# A nanobody against a Marivita BppU N-terminal domain-containing protein

Target sequence (possibly one domain of the protein): MKQNDTGPALAVTLIDIDPFGGEAVVDLKSGSTVVFNMRLRGSQVKKVDRAASVITNSALGEVEYRWSASDTDTPGRYEGEFEVTFADGAVLTYPREGYIPIPIGDDIG

Starting nanobody: QVQLQESGGGLVQPGGSLRLSCAASGSLSSGTSVGWYRQPPGKQREWVATIASAGVLVYADSVKGRFAISRDNAKNTVYLQMNDLKPEDTAVYYCNAEDDDFESWGQGTQVTVSS

This is the structural model for those sequences.
């Protein structure tokens, strides 16, 4: 995506890996909330800090983060994650390891 | 050093399907993200889909509902299932794997959608 873009939204499907290596969508059920975090690679400062996100299909683990202009105003290689708070109070971060790669405005390649 | 090799490209009619494979030469850690990119003739490479660290799937708007990315850890392979193919899907398709320690690209596989 390019610097200062606010569209399209970051629309994702959250998945879990079962013990046998199969993939399954995360059923968010009712009552869950989701936030988005993002930071520049190598930085300890969050560019986006626990920003509210939208659950677009709870049974299929579909969520999206809708960009603000300040989220994308600085080029770089960013790392993102979603944090789900379930109705029972459990908190899980997706992806469970690693990050979502988010390149912004890098036009030198 | 992980090396990637794409396969499964070819010639297909509009509305057809293809399944691309991205095979890794070694184990991909659970923290490694794999993405598919494509370069249409005469255009810049564009992002298609990502499976981020085996926990997040994300698609470009132009392919949502038609393409599905999946990962088979036992085979160290990531797939791109492409359905309802259109002439504008014609491109060289590349896979990319990255984490904190490395980034690797495959050599690409040609997909041609023509009537």
């Amino acid at each position: 995506m390019k610097q200062n873009d606010t569209g399209p939204a970051l629309a994702v499907t959250l998945i879990d890996i079962d013990p046998f290596g199969g993939e399954a969508v995360v059923d968010l059920k009712s009552g869950s909330t989701v936030v988005f975090n993002m930071r520049l690679r190598g930085s300890q400062v969050k560019k986006v800090d626990r920003a509210a996100s939208v659950i677009t299909n709870s049974a299929l683990g579909e969520v999206e983060y809708r960009w603000s202009a300040s989220d994308t105003d600085t080029p770089g290689r960013y790392e993102g994650e979603f944090e789900v708070t379930f109705a029972d109070g459990a908190v899980l971060t997706y992806p469970r390891e690693g990050y979502i790669p988010i390149p912004i405005g890098d036009d030198i390649g | 050093q992980v090396q990637l090799q794409e396969s499964g490209g070819g010639l297909v009619q509009p509305g057809g399907s293809l399944r691309l494979s991205c095979a890794a030469s070694g184990s991909l850690s659970s923290g490694t993200s794999v993405g598919w990119y494509r370069q249409p003739p005469g255009k810049q490479r564009e992002w298609v889909a990502t499976i981020a660290s085996a926990g997040v799937l994300v698609y470009a708007d132009s392919v949502k509902g038609r393409f599905a990315i999946s990962r088979d850890n036992a085979k160290n392979t990531v797939y791109l299932q492409m359905n309802d193919l259109k002439p504008e899907d014609t491109a060289v398709y590349y896979c990319n794997a990255e984490d904190d320690d490395f980034e690797s690209w495959g050599q690409g596989t040609q997909v041609t959608v023509s009537s």

The target site combines strand residues, including V12 to I17, R77, I100 and P101, with loop residues R41 and P95 to Y99. Numbering runs sequentially along each chain, without an antibody scheme, and residues belong to the binder unless marked as the target's.

Every complex here is a computer model, and every outcome is a prediction, not a measurement. Each step alters the parent sequence, the best design so far, and is compared with it.

## Loops around the site

Q: What does S30E/D99Y do in CDR1 and CDR3?

A: It is predicted to be strongly deleterious, and the parent sequence stays. S30 hydrogen-bonds to target E97, while D99 only grazes target Y99. The variant has no reliable pose. Glutamate may be repelled by target E97, but the tyrosine could also be responsible.

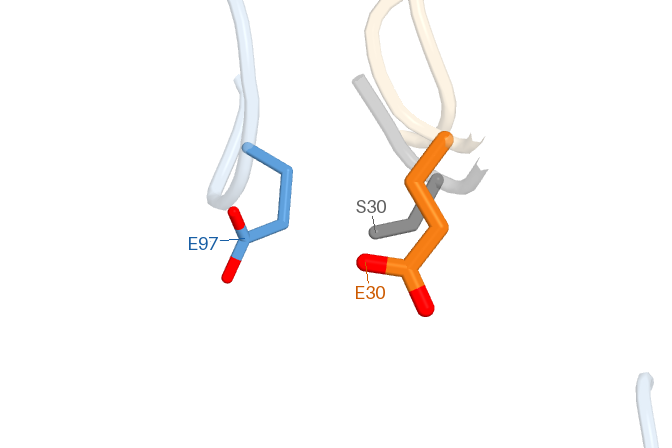
S30E near target E97, with the old side chain gray, the new one orange and target residues blue. In every panel, a dashed line is a polar contact in that particular model; the description keeps to bonds found in a majority of the models.

Q: How does A52S/A54G/V56I fare in CDR2?

A: It is expected to be a much weaker binder and is dropped. In the parent sequence, A52 rests on target I100, A54 on target I17, and V56 against target V12, Y94, P95 and I100. No convincing complex emerges. Added polarity, lost packing or crowding could each upset this largely nonpolar patch.

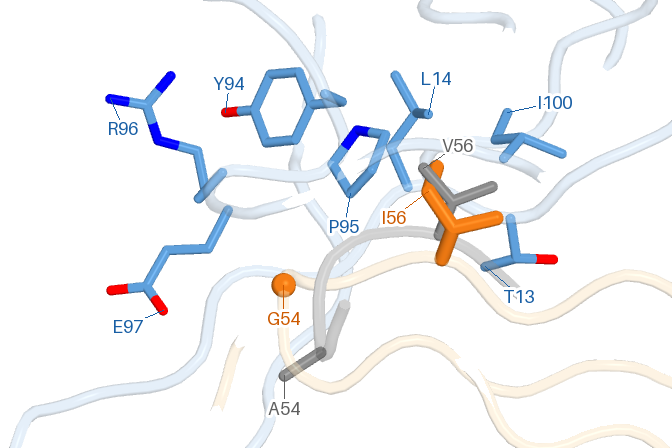
V56I and A54G with target Y94, P95 and I100.

Q: What follows from E98D/D99T in CDR3?

A: The pair is expected to reduce affinity and is set aside. D98 keeps the salt bridges to target R41 and R77, but loses glutamate's hydrogen bond to target Y99 and packing on target P101, plausibly because it is shorter. T99, like D99, hardly reaches the target.

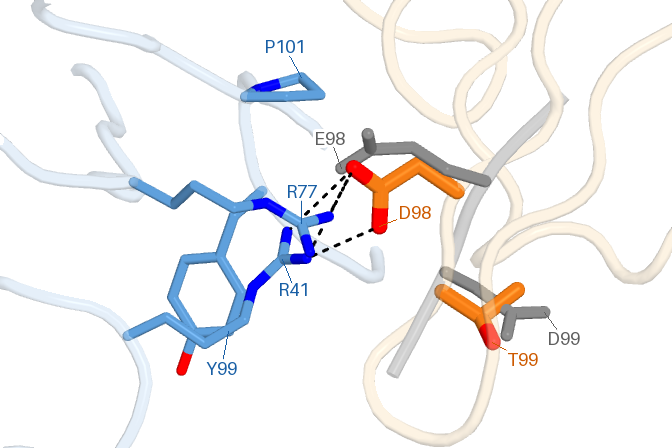
E98D and D99T with target R41, R77, Y99 and P101.

## CDR2 and its neighbors

Q: What is the effect of A54R/V58M in CDR2?

A: It is predicted to boost binding and becomes the parent sequence. R54 still packs against target I17. M58 retains valine's contact with target V12 and also reaches target I100, while framework D61 leaves target P8. The longer methionine may cover the nonpolar surface better, though neither change is tested alone.

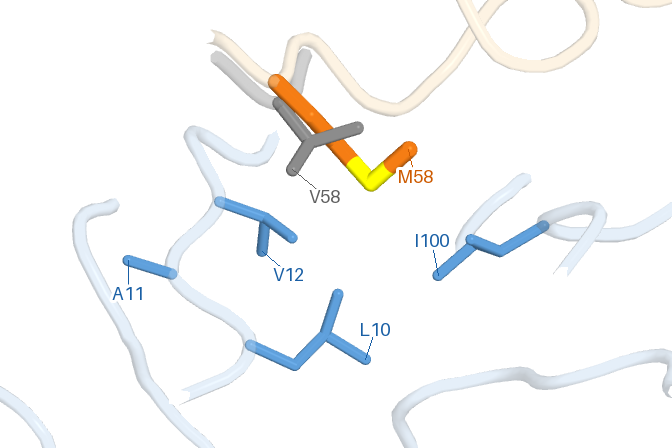
V58M with target V12 and I100.

Q: How does G31S/E98I, in CDR1 and CDR3, compare?

A: It is heavily disfavored by the calculation and discarded. Residue 31 only brushes target E97 and G98 either way. I98, however, gives up the salt bridges to target R41 and R77 and the hydrogen bond to target Y99, which D99's backbone also releases. Leaving the arginines without this acidic partner is the likely cost.

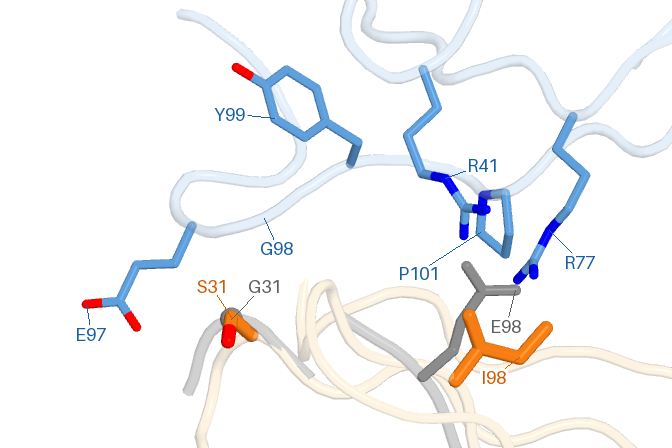
E98I and G31S with target R41, R77, E97 and G98.

Q: What does L57F do on the CDR2 strand?

A: This change is expected to reduce affinity sharply, so leucine stays. Both residues make a backbone hydrogen bond with target T13 and pack on target I15. The contacts do not explain the result, though a rigid aromatic ring may fit poorly here.

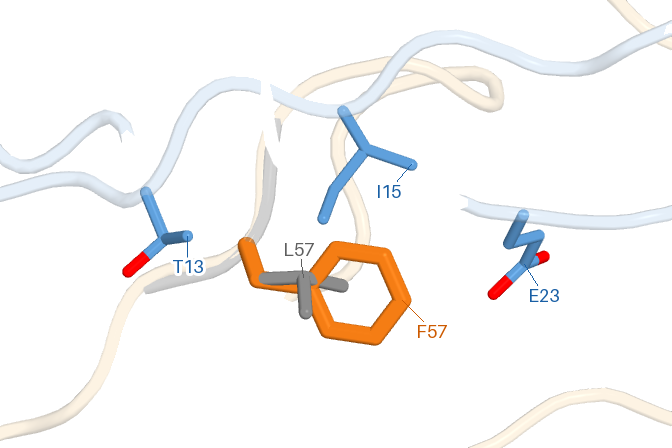
L57F with target T13 and I15.

Q: What comes of S30N/G31R in CDR1?

A: The pair is predicted to be beneficial and is carried forward. N30 preserves the hydrogen bond to target E97, and R31 packs on target G98, which glycine scarcely touched. Elsewhere, R54 gains a salt bridge to target E23, S53 trades its bond to target E97's backbone for packing on target G98, and a backbone bond to target Y99 passes from D99 to D100. Extra packing and positive charge near an acidic loop may both help.

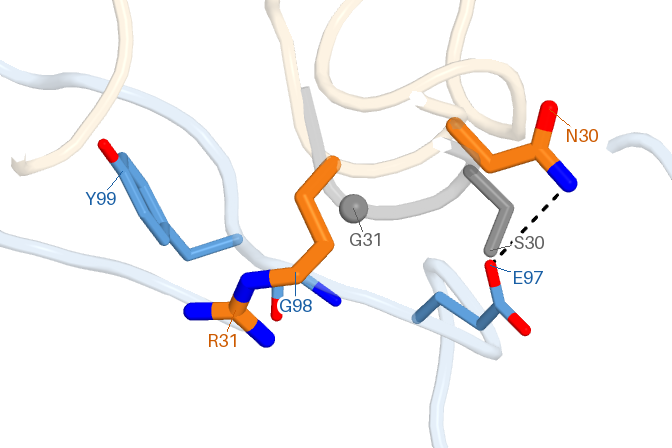
G31R and S30N with target E97, G98 and Y99.

## The CDR2 turn

Q: What happens with G55W/E98D, in CDR2 and CDR3?

A: It is predicted to be neutral, leaving the parent sequence in place. W55 keeps the backbone bond with target I15 and spreads over target I17 and Y94 to E97. D98 holds its salt bridges but leaves target P101, and D100 loses its backbone bond to target Y99. Gains and losses may cancel.

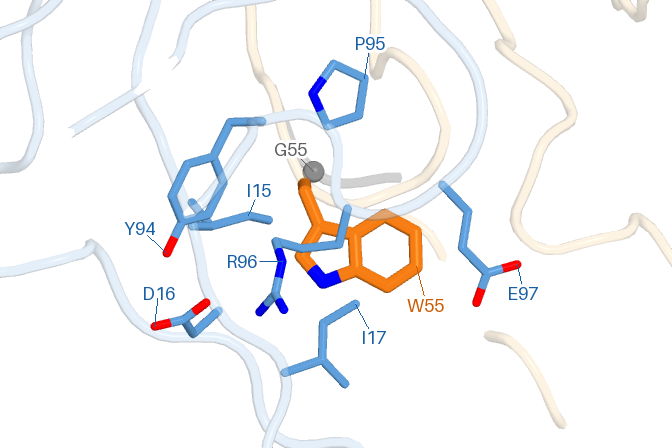
G55W with target I15, I17 and Y94 to E97.

Q: How does A52I fare in CDR2?

A: It is expected to enhance affinity and joins the parent sequence. Alanine packs only on target I100, whereas isoleucine also reaches target P95. The loop's contacts shift: I51 meets target I15, and R54 gains a salt bridge to target D16 and a backbone bond to target E23. S53 loses target P95, G98 and Y99. Fuller nonpolar packing probably contributes.

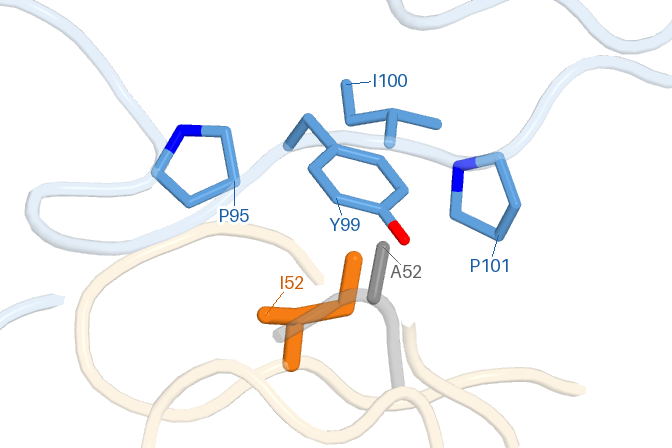
A52I with target P95, I100 and P101.

Q: What does I51L/G55I do to CDR2?

A: It is predicted to diminish binding greatly and is not kept. The parent sequence holds target I15 through I51's side chain and G55's backbone, but the variant cannot be placed with confidence. A beta-branched residue may strain the turn. Bulk alone is a poor explanation, since tryptophan is accommodated at 55.

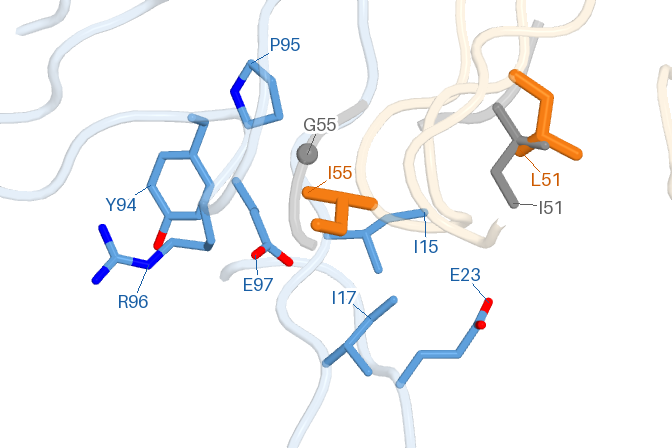
G55I and I51L with target I15, I17 and P95.

Q: And R54N/G55L/V56I, in the same loop?

A: The calculation strongly disfavors it, so it is dropped. In the parent sequence, R54 pairs with target D16 and packs on target I17 and R96, G55 bonds to target I15, and V56 lies against target V12 and I100. No dependable pose remains, and the causes cannot be separated, although V56I also appears in an earlier variant without one.

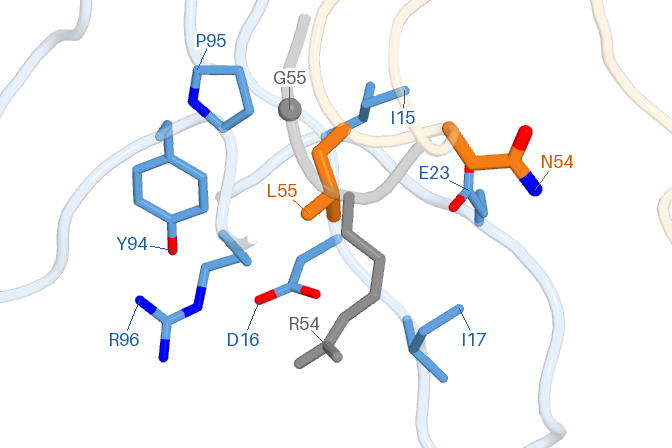
R54N and G55L, laid onto the earlier design's pose, with target I15, D16, I17 and R96.

## Across the loops

Q: What is the result of L57I/D100P, in CDR2 and CDR3?

A: It is expected to leave affinity about the same and is not adopted. I57 reproduces leucine's contacts with target T13 and I15. P100 makes no lasting contact, giving up a salt bridge to target R41 and bonds to target Y99, but also removing a negative charge near target E79. Those effects may offset each other.

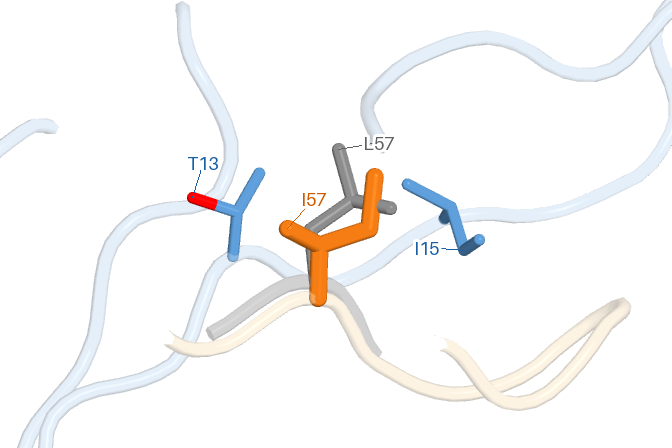
L57I with target T13 and I15.

Q: How does N30G/S53T/D99I, touching every CDR, compare?

A: The set is predicted to be neutral, and the parent sequence stands. Residues 30 and 99 sit at the fringe before and after, beside target E97 and Y99 respectively. T53 hydrogen-bonds to target E23, which serine only skims, and E98 regains packing on target P101. These additions bring no evident net gain.

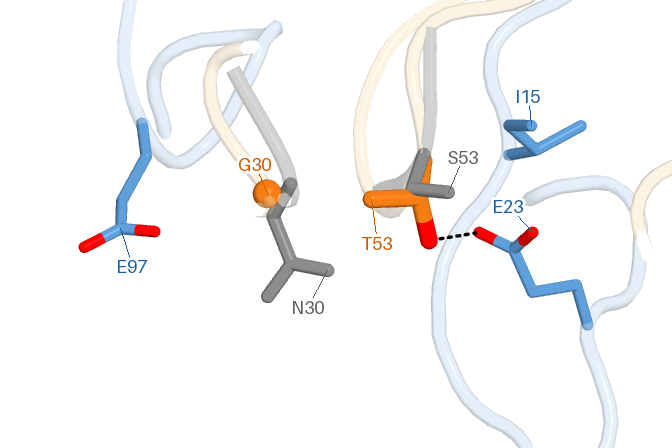
S53T and N30G with target I15, E23 and E97.

Q: What does R54K/G55D do at the CDR2 tip?

A: This variant is expected to be a weaker binder and is left behind. K54 keeps target I17 but lacks arginine's links to target D16, E23 and R96. D55 retains the backbone bond with target I15 and adds contacts with target P95 and R96. S53 and V56 gain contacts, while S33, I51 and I52 lose packing. Lysine may be unable to reproduce arginine's network, and aspartate may suit the acidic surroundings poorly.

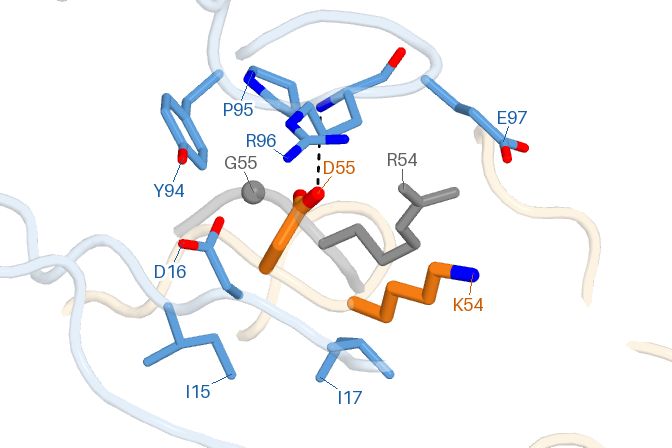
G55D and R54K with target D16, I17, P95 and R96.

## Along CDR2

Q: How does S53Y/V56G fare?

A: It is predicted to be severely deleterious and is discarded. S53 lies lightly against target E23, and V56 packs on target V12 and I100. The variant finds no trustworthy pose. Glycine would remove that nonpolar packing, and tyrosine may crowd the turn.

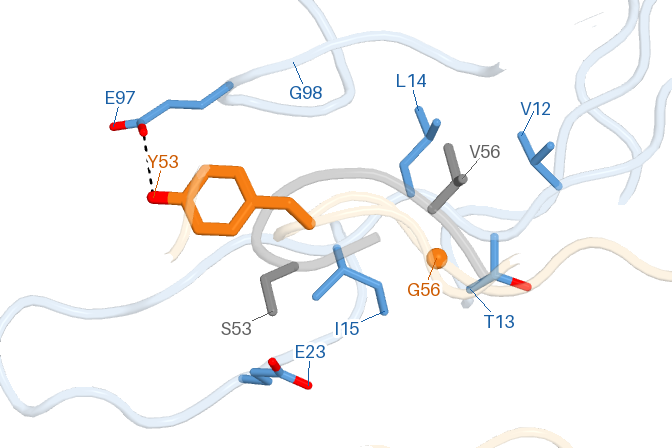
V56G and S53Y with target V12, I15 and E23.

Q: What is the effect of L57D?

A: It is expected to be a far weaker binder, so leucine remains. L57 bonds to target T13 and covers target I15, whereas aspartate yields no credible complex. A charge probably suits that nonpolar neighbor badly. Together with the phenylalanine and isoleucine results, this suggests a need for a medium aliphatic side chain.

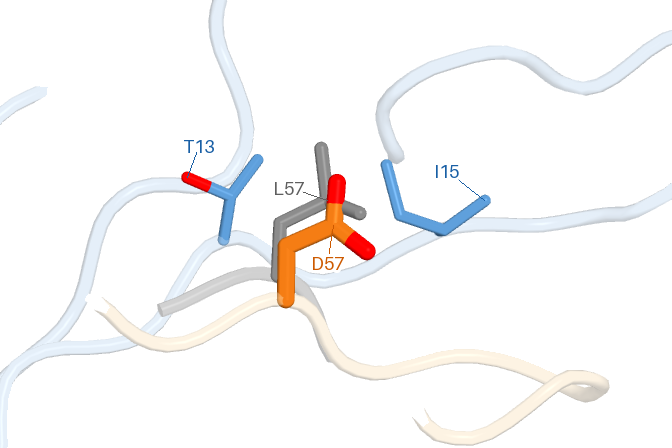
L57D with target T13 and I15.

Q: What follows from I51Y/I52R?

A: The pair is predicted to diminish binding markedly and is rejected. I51 packs on target I15, and I52 on target P95 and I100. The variant's placement is uncertain. Either a large ring or a buried charge could disrupt this close nonpolar packing.

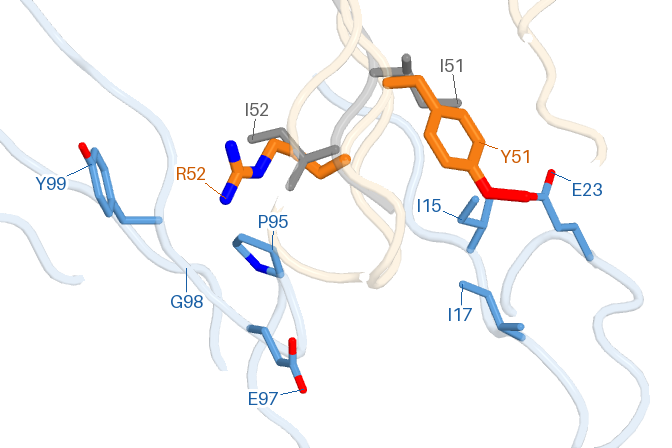
I52R and I51Y with target I15, P95 and Y99.

Q: What does I52A/S53G/D99N, in CDR2 and CDR3, do?

A: It is favored by the calculation and becomes the parent sequence. A52 keeps target I100 but releases target P95, while G53 and N99 make only glancing contacts. I51 leaves target I15. R54 exchanges target D16 and E23 for packing and a backbone bond with target E97, and S33 bonds to target Y99's backbone. Isoleucine helps at 52 when introduced alone, so the gain probably depends on the combination, perhaps with glycine letting the turn settle differently.

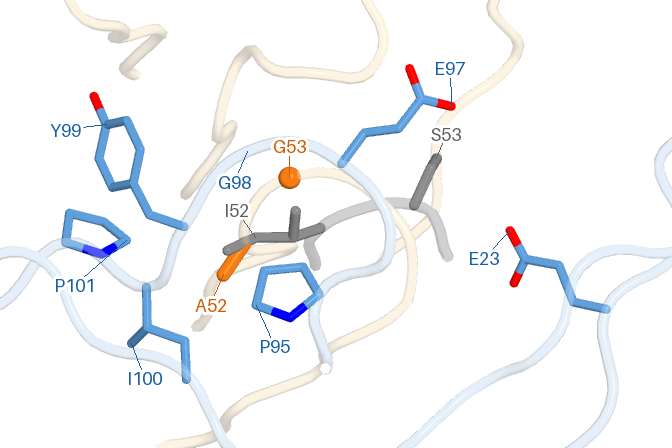
I52A and S53G with target P95, E97 and I100.

## What this target wants

The best design carries S30N/G31R/S53G/A54R/V58M/D99N. It has a confidently modeled interface and is expected to be a much stronger binder than the starting nanobody.

Final sequence: QVQLQESGGGLVQPGGSLRLSCAASGSLSNRTSVGWYRQPPGKQREWVATIAGRGVLMYADSVKGRFAISRDNAKNTVYLQMNDLKPEDTAVYYCNAENDDFESWGQGTQVTVSS

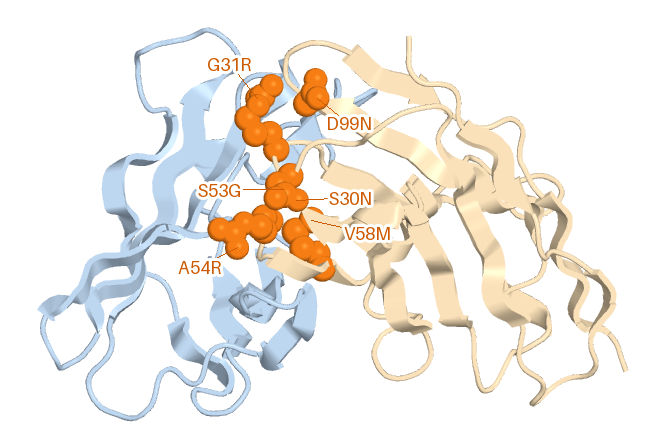
The final complex, with the target pale blue, the binder pale orange and side chains that differ from the start as orange spheres.

The predictions favor a CDR2 whose backbone pairs with target I15 and T13 through G55 and L57. Beside it, alanine or isoleucine at 52, valine at 56 and methionine at 58 cover the nonpolar patch around target V12, P95 and I100. Position 57 suits leucine or isoleucine, and 53 a small residue.

They also favor complementary charges. R54 reaches acidic target residues, ending on target E97, where N30 also bonds, while R31 packs on target G98. In CDR3, an acid at 98, preferably glutamate, pairs with target R41 and R77, supported by E103 at target R77.

The clearest things to avoid are phenylalanine and aspartate at 57, each predicted to be very costly alone. Combined changes also argue, less directly, against removing the acid at 98, adding one at 30, replacing I51 or V56, or putting serine or arginine at 52.